# Side-chain swaps in a minibinder against a DUF4304 protein

The target was a DUF4304 domain-containing protein from Pseudomonadota.

Target sequence: MEREKIDAALKEHVIPILRSMGFKGSPPHFRRNTGQQIDLITFQFDRHGGGFAIEVAVSPAEGVTMSWGEQIPPTKVVAAHLHPNKRIRLGAVMGGDHWFRYDNKGNSTTRFADTAREVQPYLSGEASDHWAKGPLPDTKSS

Starting binder: QYYRYGSDDQDEFFDYLFRTLERLERRYGKSSSITQETRNYIKDQFAAYGLDYRRGYYDYMWYRR

The two are predicted to dock like this:
């Protein structure tokens, strides 16, 4: 199944890099608790197959209080718990979206590894730049 | 199901959000600021994933539990 093949490619070419950066967890969610903040990354696989998107965010060290008062603890927080204006999708530009596709490379026998490797520069680049900003300020509606 | 959200984790997260919205509607009413703010938050979540909010709400109402 193509999902199992892309999972294996991510496990070989992406997850070891996340672990070397200090992230813990397993697909689809990884966390890096620095003591000052919690860096977050989530893999979102297209339900119809063929690709995935990657979302990154930063949680305060104590976790996230949802707008209705619920506290999400540091061990449970994932990127989705942050408001969309506090997180980014890797590779997206000007309000668009970016999916890492393995269904647009023909019948290449390396398409899964190639797609997984496309992620690598984003981890040291755009994702790290976002995590370095720290927790973004709350924007409570007036 | 064809109209469920993008992934199993997204399905669980959106189910959690819609259940939360239903609790707020019951407790504070559909027009309360906390309910409206929560509804807008859920709409923003769907938009962030390129998903249709109305389709998602319909799927939730049909398949809840």
């Amino acid at each position: 199944m193509e999902r199992e093949k892309i999972d294996a490619a991510l496990k070989e070419h992406v997850i070891p890099i996340l672990r070397s950066m200090g992230f813990k967890g397993s697909p689809p969610h990884f966390r890096r608790n620095t003591g000052q903040q919690i860096d977050l990354i989530t893999f979102q696989f297209d339900r119809h197959g063929g690709g995935f998107a990657i979302e990154v965010a930063v949680s305060p060290a104590e976790g996230v209080t949802m707008s209705w008062g619920e506290q999400i603890p540091p061990t449970k927080v994932v990127a989705a718990h942050l408001h969309p204006n506090k997180r980014i999708r890797l590779g997206a530009v000007m309000g668009g979206d970016h999916w890492f596709r393995y269904d647009n490379k023909g019948n290449s026998t390396t398409r899964f590894a190639d797609t997984a490797r496309e992620v690598q520069p984003y981890l040291s680049g755009e994702a790290s730049d976002h995590w370095a900003k720290g927790p973004l300020p709350d924007t409570k509606s007036s | 199901q064809y109209y469920r959200y993008g992934s199993d984790d997204q399905d669980e997260f959106f189910d959690y959000l819609f259940r939360t919205l239903e609790r707020l509607e019951r407790r504070y009413g559909k027009s309360s600021s906390i309910t409206q703010e929560t509804r807008n938050y859920i709409k923003d979540q769907f938009a962030a994933y390129g998903l249709d909010y109305r389709r998602g709400y319909y799927d939730y109402m049909w398949y809840r539990r």

All structures and outcomes here came from computed predictions, and none was measured.

## The binder's N-terminus and first helix

Step 1 paired Gln1Thr with Phe13Ile in the binder, and computed binding stayed about level. Thr1 lost a faint contact with target Arg47. In helix 1, Phe13 had rested against target Ala80 and His81, whereas the smaller isoleucine reached only Ala80, perhaps enough hydrophobic contact to serve. The starting design remained the incumbent, the design on which the next swap was made.

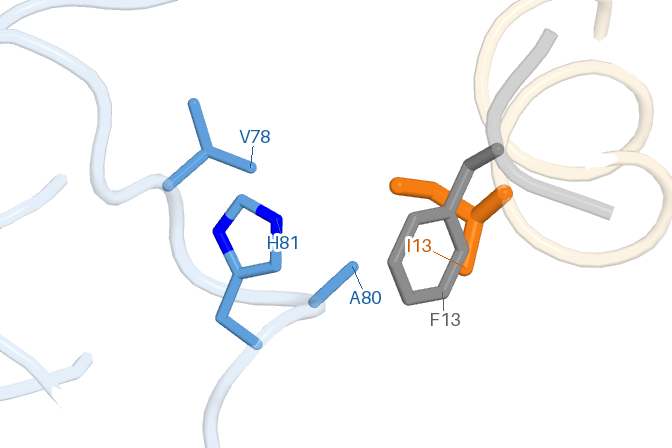
Phe13Ile beside target Ala80 and His81, with the old side chain gray, the new one orange and target residues blue. These views use one predicted model apiece and draw its polar contacts as dashes; some don't hold up in repeat predictions, and the text doesn't count them.

Step 2, Asp8Glu, was predicted to bind better and became the incumbent. Asp8, in helix 1, had formed a salt bridge with target Arg47. Glu8 paired with target Arg3 instead, and its backbone hydrogen-bonded to that of target Phe45. The extra methylene group plausibly let the same charge reach a different partner.

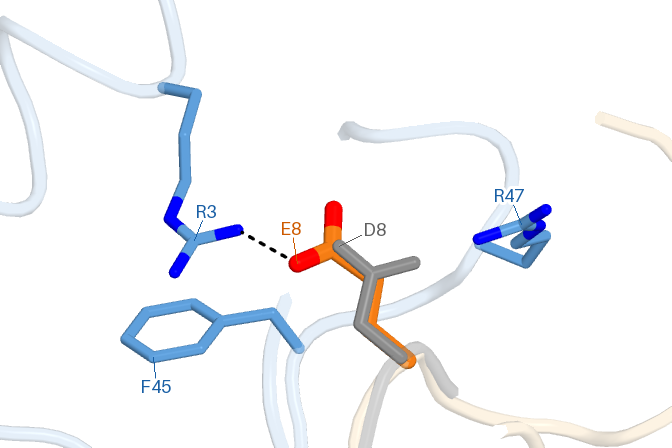
Asp8Glu with target Arg3, Phe45 and Arg47, the old binder laid onto the new pose.

## Around target Trp68, Glu55 and Arg47

Step 3 tried Ile34Met in helix 2, with a neutral predicted effect. Both hydrophobic side chains lay against target Trp68. Elsewhere, binder Thr38 gained a hydrogen bond to target Ser67 while Glu8 lost its backbone bond, changes that may have cancelled. The swap was not kept.

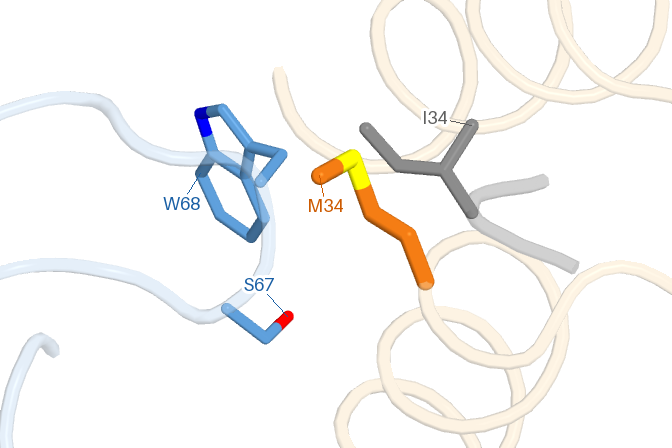
Ile34Met beside target Ser67 and Trp68.

In step 4, Tyr49Arg sent computed binding down. Tyr49, in helix 2, had hydrogen-bonded to target Glu55 and Arg87 and leaned on both, as well as on Arg89. With arginine, the model could not place the binder reliably. Losing the phenol and bringing positive charge near target arginines probably cost more than this incumbent could absorb, and Tyr49 stayed.

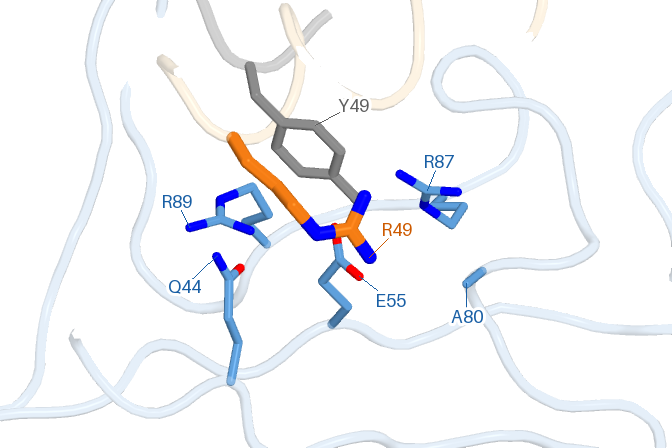
Tyr49Arg with target Glu55, Arg87 and Arg89.

Step 5, Gln1Asp, left predicted binding essentially unchanged and was dropped. A backbone hydrogen bond between Gln1 and target Arg47 disappeared with nothing lasting in its place, suggesting that this chain end contributed little.

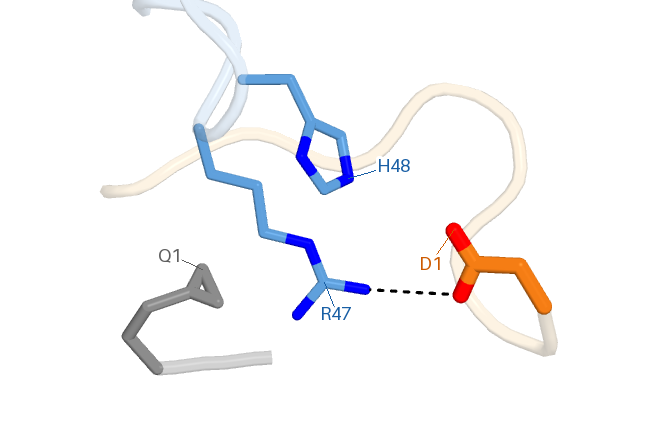
Gln1Asp with target Arg47 and His48, the old binder laid onto the new pose.

Step 6 combined Gln1Lys and Thr38Lys, giving a design less likely to bind, by the model. Gln1 had bonded to target Arg47, and Thr38 in helix 2 had sat against target Trp68, but the variant had no trustworthy pose. A long, charged lysine may fit poorly beside that indole ring, although neither swap was tested alone. Both were discarded.

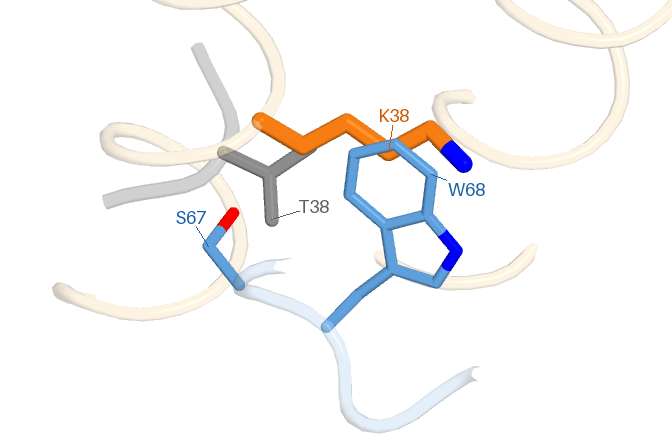
Thr38Lys beside target Ser67 and Trp68.

Step 7, Leu24Ser, was expected to make a weaker binder. Leu24 in helix 1 had also touched target Trp68, and without it the binder's placement became uncertain. Small, polar serine presumably could not cover the ring as leucine had, and Leu24 was retained.

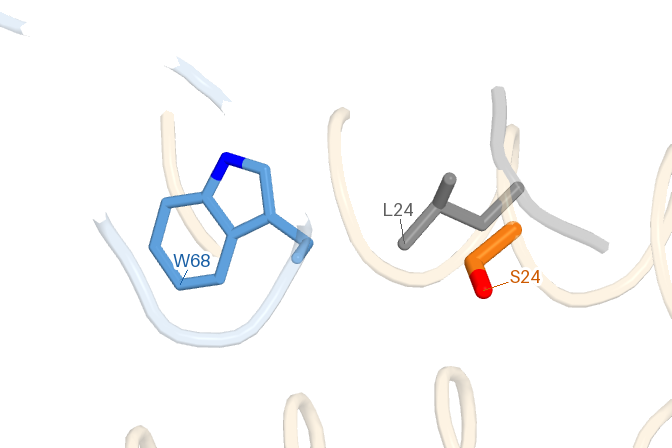
Leu24Ser beside target Trp68.

For step 8, Tyr3Asp with Tyr49His, the predicted effect was negative, and neither was kept. Tyr3, in the N-terminal loop, had only grazed target Arg47 and His48, and Asp3 made no stable contact. His49 merely brushed target Arg87, losing tyrosine's hydrogen bonds to it and to Glu55. Histidine's shorter reach seemed the likelier cause, but the pairing left that open.

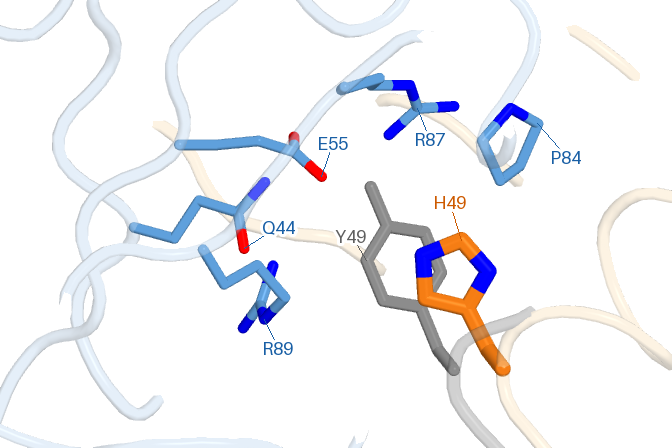
Tyr49His with target Glu55, Arg87 and Arg89.

Step 9 joined Gln1Asp to Met61Tyr, and computed binding hardly moved. Asp1 again gave up the bond to target Arg47, while position 61 in helix 3 had no consistent contact with the target in either form. The incumbent stood.

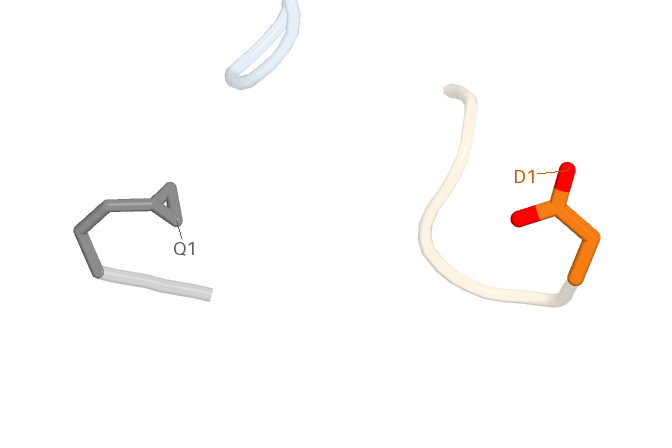
Gln1Asp, the old binder laid onto the new pose, with no target residue close enough to draw.

## The contact faces of helices 1 and 2

Step 10, Tyr16Phe, was predicted to bind worse and was set aside. The ring in helix 1 still lay against target Trp68, but removing the hydroxyl removed the hydrogen bond to target Glu70. Because the two side chains differ only in that group, this pointed fairly directly to the bond's value.

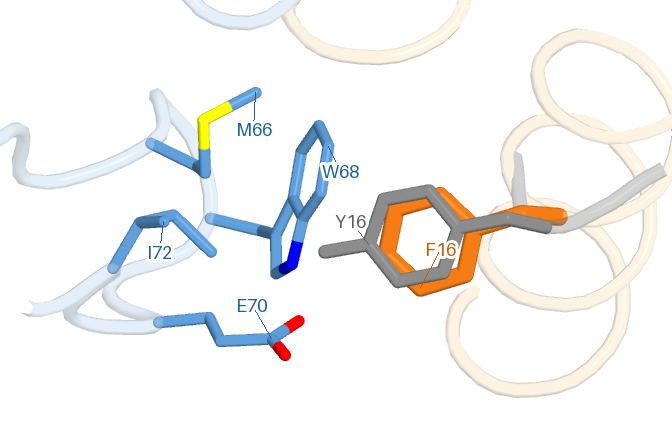
Tyr16Phe with target Trp68 and Glu70.

Step 11 introduced Asp9His and Asp11Glu in helix 1, with no clear change in predicted binding. Asp9's hydrogen bond to target His29 gave way to packing, while contacts with target Thr42 and Gln44 persisted. Glu11 preserved the salt bridge to target Arg47, so either acid appeared adequate there. Neither swap was carried forward.

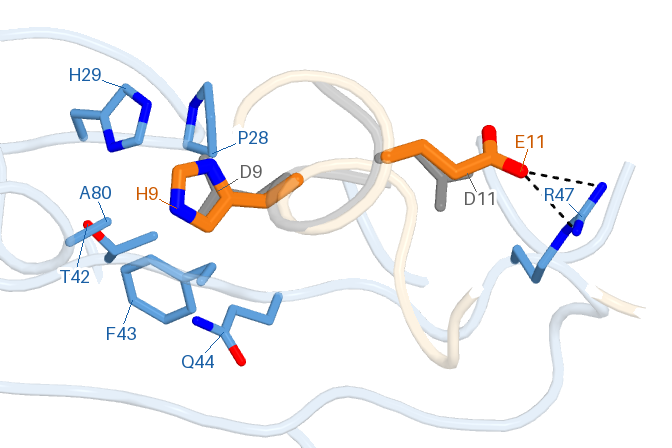
Asp9His and Asp11Glu with target His29, Thr42, Gln44 and Arg47.

With Phe13Trp and Asp44Arg in step 12, computed binding fell. Phe13 had fitted against target Ala80 and His81, and binder Asp44 in helix 2 had lightly touched target His83 and Pro84. No dependable pose emerged to show whether tryptophan's bulk or the charge reversal was responsible. The pair was rejected.

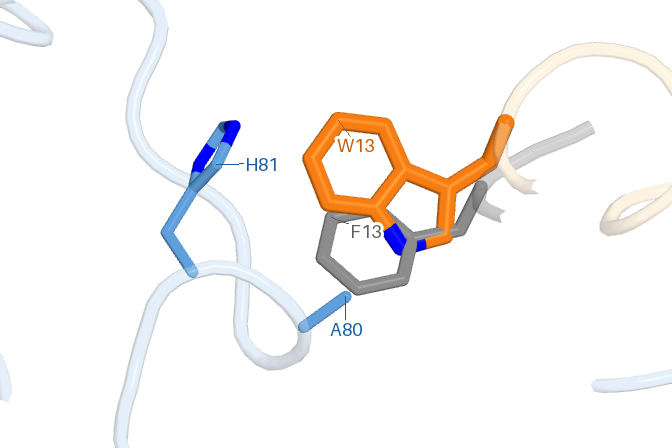
Phe13Trp beside target Ala80 and His81.

Step 13, the reversal Glu8Asp plus Ile34Met, was about as likely to bind as the incumbent, by the model. Asp8 left target Arg3 and Phe45 and returned to Arg47. Met34 stayed on target Trp68, and binder Thr38 again bonded to target Ser67. That bond may have offset the reversal, though the contacts did not settle it. Glu8 and Ile34 remained.

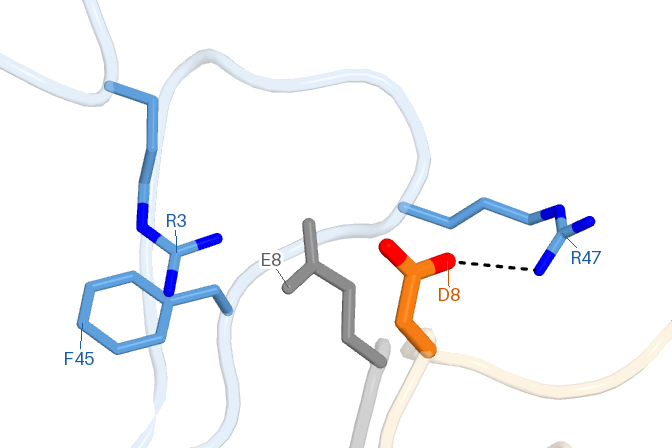
Glu8Asp with target Arg3, Phe45 and Arg47.

In step 14, Tyr3Leu and Ile34Val together had a neutral predicted effect and were not adopted. Leu3 lost tyrosine's marginal contacts, and Val34 still reached target Trp68. Position 34 thus seemed to accept hydrophobic side chains of several sizes.

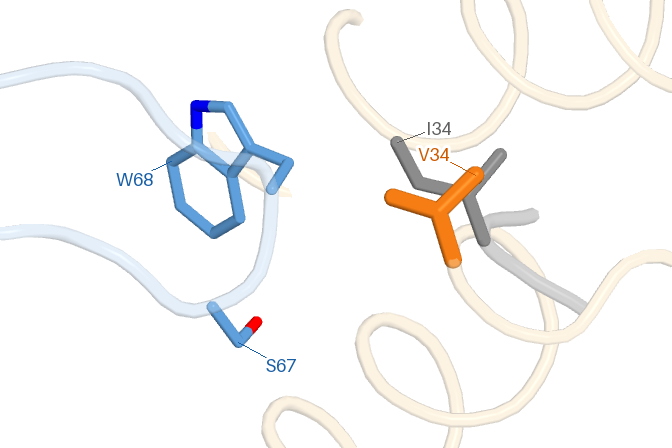
Ile34Val beside target Ser67 and Trp68.

## The patch around target Pro84

Step 15 made the swap Gln45Tyr, and computed binding rose sharply. In the incumbent, Gln45 of helix 2 had touched target Pro84 and hydrogen-bonded to Arg87. Tyrosine kept these interactions and added a hydrogen bond to the backbone of target Ala80, along with packing and a backbone hydrogen bond involving target His83. Binder Tyr49 also settled against Pro84. A broad, rigid ring with a polar tip apparently suited this patch, which offered both packing surface and hydrogen-bond partners. This design became the incumbent.

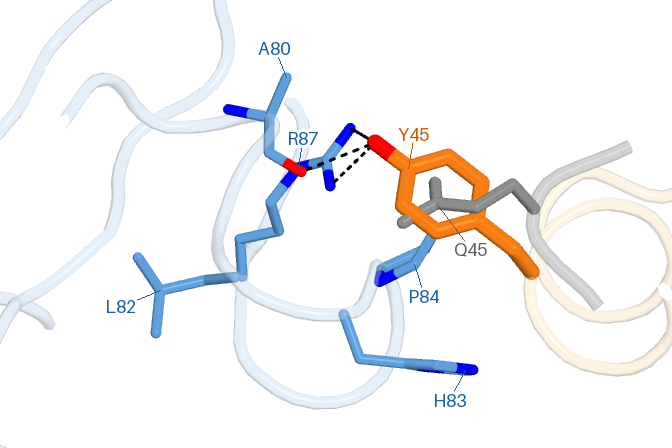
Gln45Tyr with target Ala80, His83, Pro84 and Arg87.

Step 16 repeated Tyr49Arg, and this time predicted binding held roughly steady. Arg49 kept contact with target Pro84, but lost the hydrogen bonds to Glu55 and Arg87 and sat near the like charges of target Arg87 and Arg89. Binder Gly6 also lost its backbone bond to target Arg47. Since only Tyr45 distinguished this variant from that of step 4, it probably anchored the interface well enough to tolerate these losses. The swap was not kept.

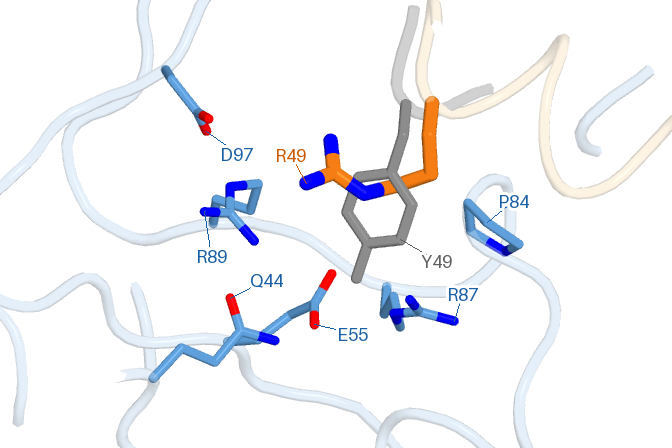
Tyr49Arg with target Glu55, Pro84, Arg87 and Arg89.

## The loop beside target Arg47

Step 17 combined Gly6Leu with Glu37Asp; the predicted effect was positive, and both were kept. Leu6 preserved glycine's backbone-to-backbone hydrogen bond with target Arg47 and added packing against that residue. Nearby, binder Tyr5 gained contact with target Trp99, and binder Asp9 gained a hydrogen bond and packing with target Gln44. Position 37 in helix 2 only skimmed target Ser67 before and after. Leu6 was therefore the more plausible contributor, although no variant isolated it.

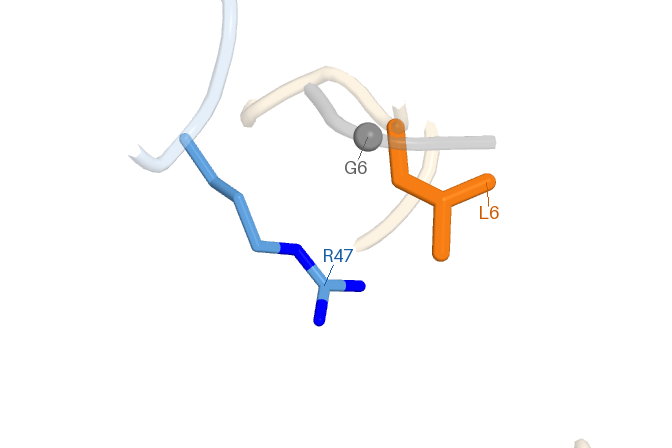
Gly6Leu beside target Arg47.

## The whole interface

The best design came from step 17 and carried Gly6Leu, Asp8Glu, Glu37Asp and Gln45Tyr. It was predicted to bind far better than the start, with a confidently modelled interface.

Final binder: QYYRYLSEDQDEFFDYLFRTLERLERRYGKSSSITQDTRNYIKDYFAAYGLDYRRGYYDYMWYRR

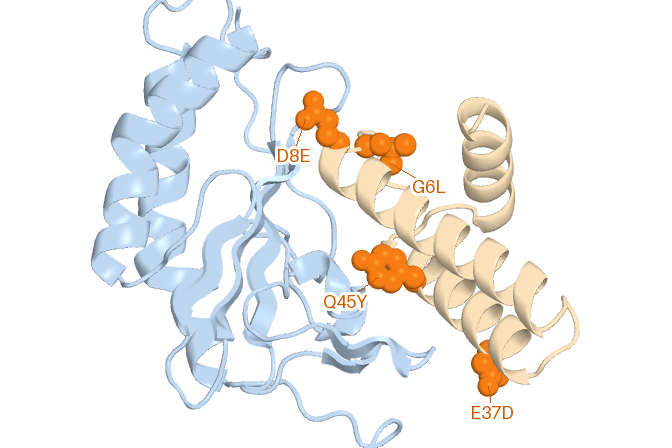
The final complex, with the target pale blue, the binder pale orange and side chains that differ from the start as orange spheres.

The predictions favored tyrosines that could both pack and hydrogen-bond: above all Tyr45 against target Ala80, His83, Pro84 and Arg87, but also Tyr16 at target Trp68 and Glu70. Tyr49 at target Glu55 and Arg87 mattered too, though less once Tyr45 was present. Around target Trp68, they favored uncharged packing from Leu24 and probably Thr38, with latitude at position 34. Near the binder's N-terminus, the preferred design had glutamate at 8 for target Arg3, and an acid at 11 and leucine at 6 for target Arg47. Positions 1, 3 and 61 appeared to matter little.

The model disfavored removing Tyr16's hydroxyl, shrinking Leu24 to a polar residue, and replacing Tyr49 without Tyr45 in support. Lysine at 38, tryptophan at 13 and arginine at 44 also warranted caution, although each was tried only alongside another swap.